Designing a minibinder against FtsQ

The target is cell division protein FtsQ from Deinococcus soli.

Target sequence: MWSALTLVLAGGTATSLWFGLPVRSIEVRGNTFLSAQRTAELAGVDKDFGWIYYGDWRAGALHAHPWVREATITREWPDRVVISLKERKAGARLVQNGRPEMVIDLDGTPLPGAAPAGPLIRGWGPRRVQDAIRVAALLKGDKVQWVEYSPSGLTAHTATGSVWAGSFDTLRQYVAAVRQYPDKHVYVYPWGVTLADAVPGP

Starting binder sequence: MSKKKKKILKKEIKKINKILEKLFEKDQKIAEKKAKLKSKKNPSPKDKKKYKKRVKKAQKIVKKIDKLEEKLEKLMKKLEK

Predicted starting complex, target first:
Amino acid sequence: MWSALTLVLAGGTATSLWFGLPVRSIEVRGNTFLSAQRTAELAGVDKDFGWIYYGDWRAGALHAHPWVREATITREWPDRVVISLKERKAGARLVQNGRPEMVIDLDGTPLPGAAPAGPLIRGWGPRRVQDAIRVAALLKGDKVQWVEYSPSGLTAHTATGSVWAGSFDTLRQYVAAVRQYPDKHVYVYPWGVTLADAVPGP
Amino acid sequence: MSKKKKKILKKEIKKINKILEKLFEKDQKIAEKKAKLKSKKNPSPKDKKKYKKRVKKAQKIVKKIDKLEEKLEKLMKKLEK
């Protein structure tokens, strides 16, 4: 009786809002790797979706996508949805224990489909891989070619020199001193920086 | 590639992985010994020298690991063909 009438009126109102206020345009900003169509699919919106019912709660797949660093979604009255992306950037190549090379952002996020970019990071030990990525990020401007890691430490290599450290934190502590010797083989100990012994030259 | 060649490659890959496991264990032991020396607030010159010796030993192990991982990568690529 009254419950049935209430359900019919609620259903009629919900249907009218859906069909009466459709999404007419979807604008995607900041996409380079992701197409506008793919971004809208990940955000759970298409044309003719009920504008008033759409929200960020539908965009879980977008926020979880490897290429999306940050996404902001706004509804613009009466019929527009704007999706602003900050995409990740390929920053390094990671190789672990015989597994294929994987392109990553410098925060460690895998980037499927990315062209190879940045230094090679390789080694062993799950606890050191994050340190190695942080070393690659710290030394981004120092033309590091590859970073090697293991439980015993990390070594960053350039064309002209190298730096060994027991951890990222120790390297960061002495990075200003390390940068004074870009053409040397440098060891970063907990108490200071040491240059390796001279190698006999030609 | 013949079935015999694939079997030989798989056997060599298994041998290399076994050697790598031993080298990983050696590197882990050195990391633990270095951590004990690092925990001292005021390390002596003898402690610093011991720490430096362990760092050099670990680098020799890591170089061996690098060579074996490079060989392993080449063998894995052959197996894919």

All structures here are predictions, and each effect on binding is judged by computation from the modelled interface, not measured.

What does Q28E+L37I do to the starting binder? The variant is a better predicted binder and becomes the incumbent, the design to beat. On the binder's first helix, Glu28 rests against target Pro151 as glutamine did, and its negative charge adds a salt bridge to target Arg127. Position 37 makes no steady contact as leucine or isoleucine. The bridge is the likelier explanation, though neither mutation is tested alone.

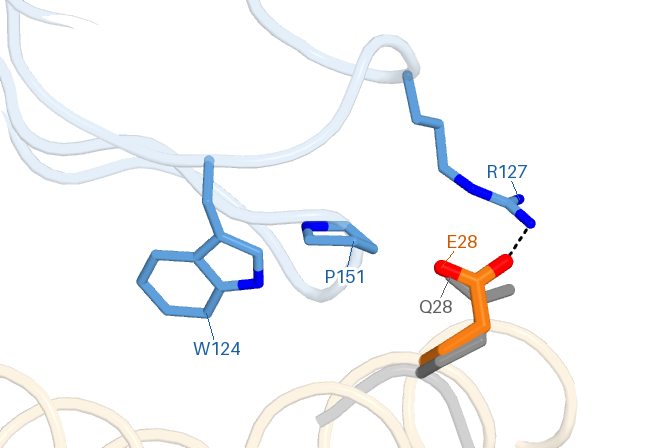
Q28E beside target Trp124, Arg127 and Pro151, with the old side chain gray, the new one orange and target residues blue. Here and below, any dashes link polar atoms that lie close in one sampled model; some don't hold up in repeat predictions, and the text doesn't count them.

How does D27L+K52R+Q59R compare with this incumbent? It is a far poorer predicted binder, with no reliable placement on the target. The incumbent's Asp27 hydrogen-bonds to target Ser150 and Ser152, which a leucine side chain cannot do. On the second helix, Lys52 lies against target Tyr189 and Trp191, and Gln59 hydrogen-bonds to target Tyr187. Losing the serine bonds is a plausible cause, but either arginine could contribute.

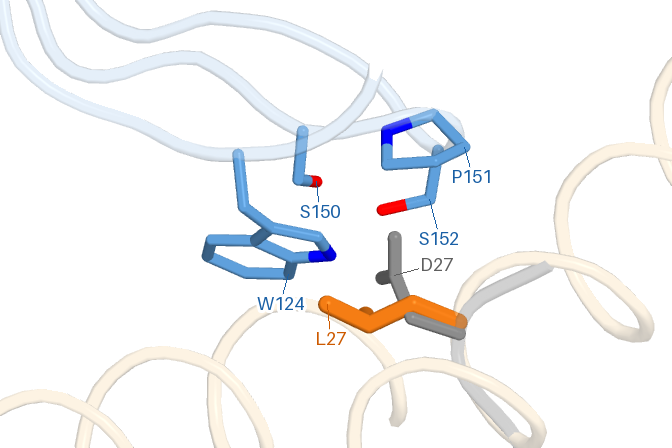
D27L with target Trp124, Ser150, Pro151 and Ser152.

What follows from F24L+A31E+K52Y? Predicted binding is about the same, so the incumbent stays. Leu24 keeps phenylalanine's contact with target Trp124 and reaches Gly125 and Pro151. Glu31 forms a salt bridge with target Arg128, while Tyr52 adds a hydrogen bond to target Trp191 and contact with Pro200. These additions bring no net benefit, and the contacts do not show why.

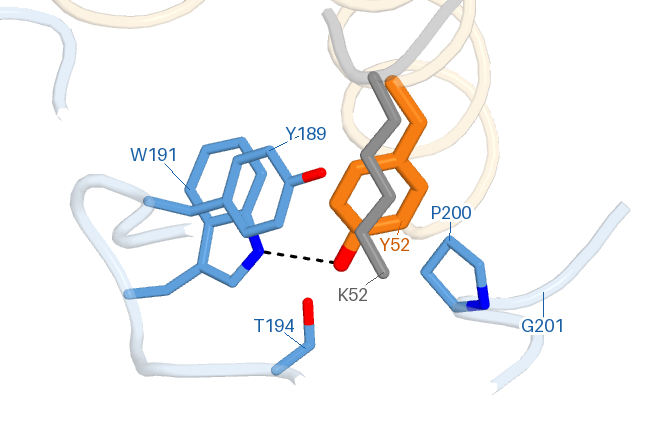
K52Y near target Tyr189, Trp191 and Pro200.

How does K48R+K52I fare? The pair is computed to be favorable and is carried forward. Both second-helix positions keep their target partners, Trp191 for Arg48 and both Tyr189 and Trp191 for Ile52, and the binder's loop residue Pro43 now meets Trp191 too. Arginine's flat, charged end and isoleucine's branched hydrocarbon may each suit aromatic rings better than flexible lysine does.

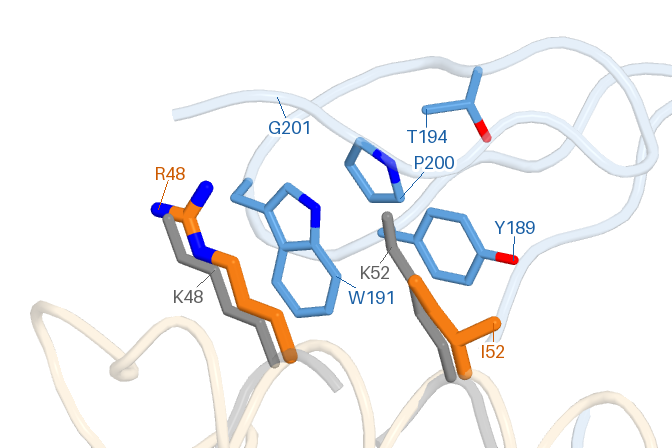
K48R and K52I beside target Tyr189 and Trp191.

What happens with A31V+R48K? This variant is a poorer predicted binder and is set aside. Val31 touches target Pro151 and Ser152 just as alanine did, and Lys48 still meets target Trp191. Elsewhere, binder Pro43 loses Trp191, and binder Lys38 loses hydrogen bonds to target Ser167 and Thr170. Branched valine may sit awkwardly against the target loop, or arginine may be missed; the paired mutations leave this open.

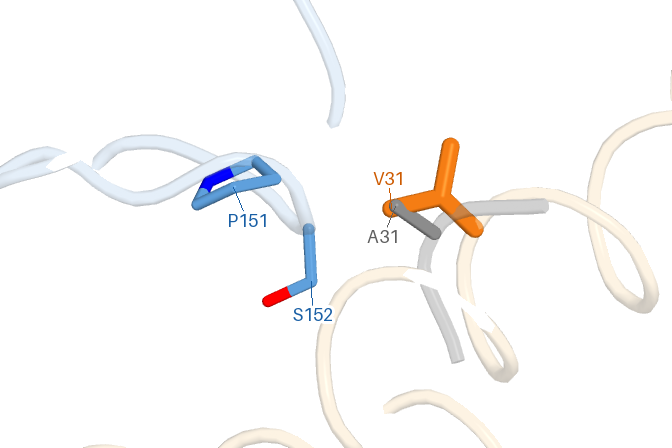
A31V next to target Pro151 and Ser152.

Where does N17D+F24Y+V55R stand? It is computed to be about neutral and is not kept. Asp17 makes a salt bridge to target Arg99 where asparagine had no steady partner, and Tyr24 lies on target Trp124 as phenylalanine did. Arg55 retains valine's contacts with target Trp164, Tyr187 and Tyr189, adding a hydrogen bond to the last. The cost of taking polar groups out of water may offset such gains.

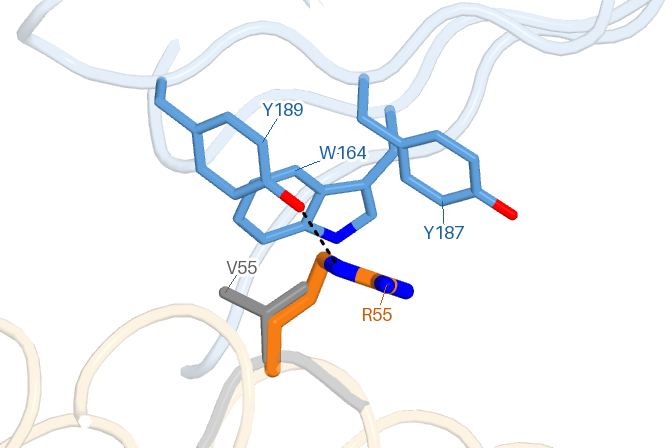
V55R among target Trp164, Tyr187 and Tyr189.

What is the effect of F24M+R48W+Y51L? It is computed to be strongly unfavorable, and the binding arrangement becomes uncertain. In the incumbent, Phe24 covers target Trp124, Arg48 meets target Trp191, and Tyr51 spans target Tyr189, Pro190 and Trp191. The variant removes two aromatic rings and puts a bulky one at position 48. Leucine may be too small to replace Tyr51, but the three effects cannot be separated.

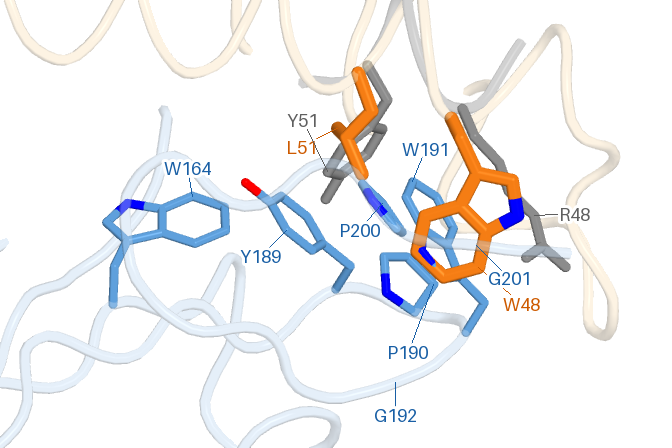
R48W and Y51L with target Trp164, Tyr189, Pro190 and Trp191.

What comes of D27W+A31D? The result is a much poorer predicted binder, which shifts on the target. Trp27 touches only target Pro151, giving up aspartate's hydrogen bonds to Ser150 and Ser152, and Asp31 has none of alanine's steady contacts. Binder Glu28 loses its salt bridge, and binder Lys34 its bond to the target's Ser152 backbone. Together with D27L, this suggests that the serine loop needs a small hydrogen-bond acceptor at position 27.

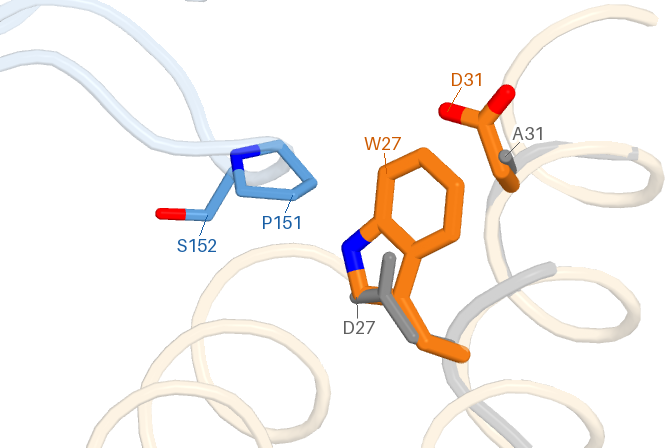
D27W and A31D near target Pro151 and Ser152.

How does the binder respond to R48E+I52L+V62A? The combination is computed to be highly unfavorable, leaving no dependable model of the complex. It reverses the charge beside target Trp191, reshapes the side chain against target Tyr189 and Trp191, and trims Val62, which touches target Trp124. A carboxylate is generally a poor partner for an electron-rich tryptophan face, so Glu48 is a reasonable suspect, though lost hydrophobic packing may also matter.

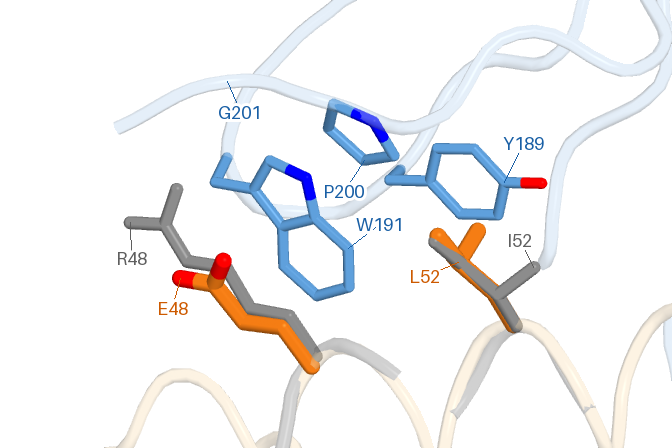
R48E and I52L beside target Tyr189 and Trp191.

And K34R+R48D? This is a far poorer predicted binder, and its position on the target cannot be trusted. The incumbent's Lys34 hydrogen-bonds to the backbone of target Ser152 and touches Trp164, a space that arginine's broader tip might not fit. Asp48 again replaces the positive charge by target Trp191 with an acid. Both acidic variants point the same way, although each carries other mutations.

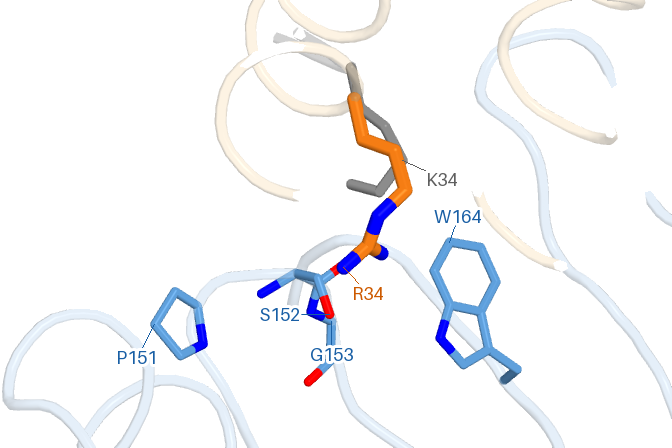
K34R with target Pro151, Ser152, Gly153 and Trp164.

What does F24Y+I65M+E69G bring? The variant is a better predicted binder and takes over as incumbent. Tyr24 extends from target Trp124 to Gly125 and Pro151, and flexible Met65 keeps isoleucine's contact with Trp124. Gly69 replaces a glutamate that only grazed target Asn97 and Arg122. Binder Leu20 now touches Trp124 and binder Asp66 hydrogen-bonds to it, while Lys38 loses its hydrogen bonds. A better fit around that tryptophan may explain the gain, but F24Y appeared earlier in a neutral variant and cannot be credited alone.

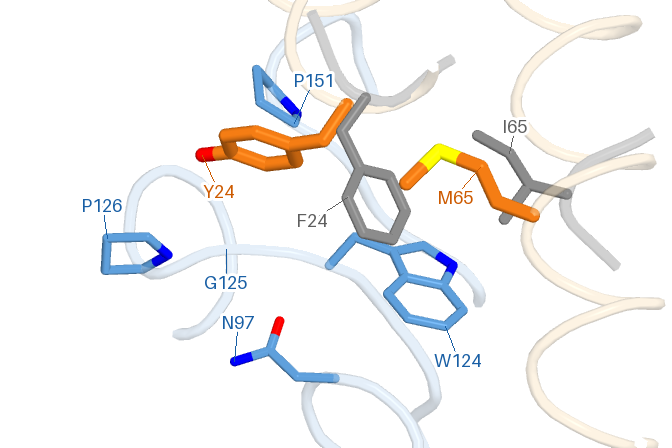
F24Y and I65M around target Trp124, Gly125 and Pro151.

How does V55R+D66N measure up to the new incumbent? It is an equally good predicted binder, more or less, and is not adopted. Arg55 gains a hydrogen bond to target Tyr189 and a salt bridge to Asp197, but binder Lys56 and Gln59 lose target Tyr187. Asn66 keeps the bond to target Trp124 and removes a negative charge near Glu148. The gains and losses may cancel.

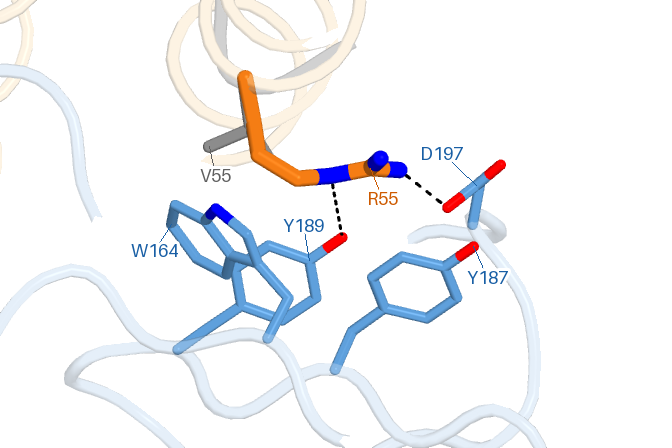
V55R with target Trp164, Tyr187, Tyr189 and Asp197.

What about K38A+M76F? Predicted binding is essentially unchanged, and the incumbent remains. Shortening Lys38 to alanine nearly removes its contact with target Pro190. Phe76 lies along target Gly98, Arg99 and Pro100, where methionine only brushed Gly98. Either one contact pays for the other, or neither matters much.

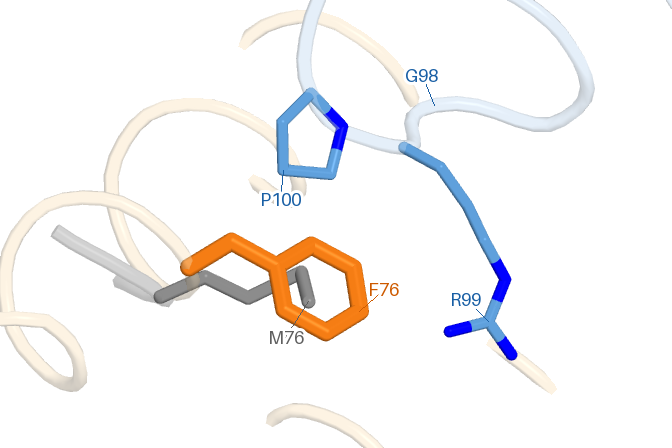
M76F beside target Gly98, Arg99 and Pro100.

What results from Q59H+M65L+D66N? The set is computed to be roughly neutral and is left behind. His59 keeps glutamine's contacts with target Trp164 and Tyr187 but lacks its hydrogen bond. Leu65 covers target Trp124 as methionine did, and Asn66 turns a likely repulsion with target Glu148 into a hydrogen bond. These positions seem to tolerate replacements of similar size.

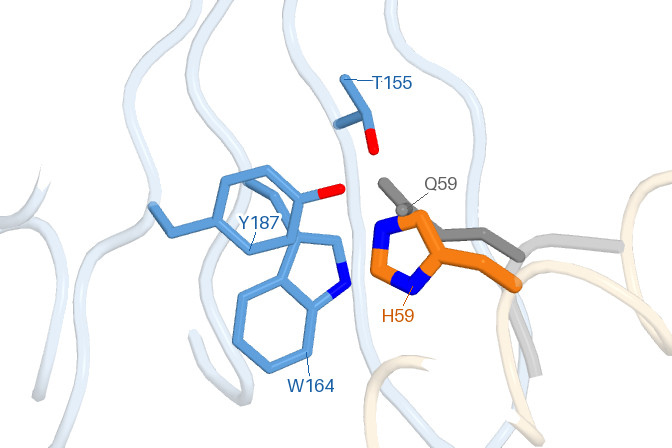
Q59H near target Thr155, Trp164 and Tyr187.

How does N17D+A35E+D66N turn out? It is neither a clearly better nor a clearly poorer predicted binder, so the incumbent holds. Asp17 again pairs with target Arg99, Glu35 just reaches target Arg128 where alanine had no steady contact, and Asn66 bonds to target Trp124 and Glu148. The chemistry looks complementary, and the contacts do not explain the lack of gain.

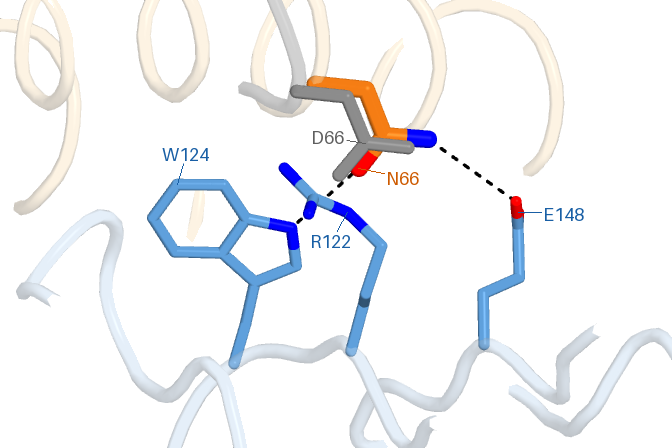
D66N with target Arg122, Trp124 and Glu148.

The best design overall carries Q28E+L37I+K48R+K52I+F24Y+I65M+E69G. It is a far better predicted binder than the start, with a confidently modelled interface.

Final binder sequence: MSKKKKKILKKEIKKINKILEKLYEKDEKIAEKKAKIKSKKNPSPKDRKKYIKRVKKAQKIVKKMDKLGEKLEKLMKKLEK

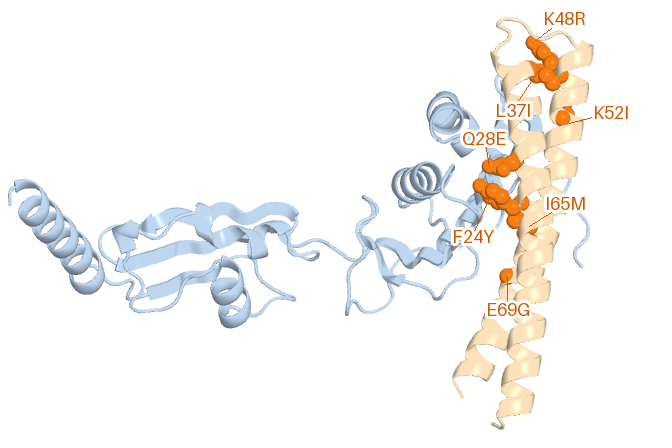
The final complex, with the target pale blue, the binder pale orange and side chains that differ from the start as orange spheres.

The predictions favor a binder that holds three parts of FtsQ. At the target's Ser150 to Ser152 loop, they favor Asp27 and Lys34 for hydrogen bonding, with small Ala31 and with Glu28 against Pro151, although the Glu28 salt bridge is absent from the final model. Across target Trp164, Tyr187, Tyr189 and Trp191, they favor positive Arg48, aromatic Tyr51 and hydrophobic Ile52, supported by Val55 and Gln59. Around target Trp124, they favor aromatic or hydrophobic side chains at binder positions 20, 24 and 65, with a hydrogen-bond acceptor at 66.

The predictions argue against large hydrophobic residues at binder position 27, acids at 48 and, more tentatively, losing the ring at 51, all judged from combined mutations. Variants adding salt bridges from positions 17, 31 or 55 show no net predicted gain, so preserving the serine hydrogen bonds and the fit around the target's aromatic rings comes first.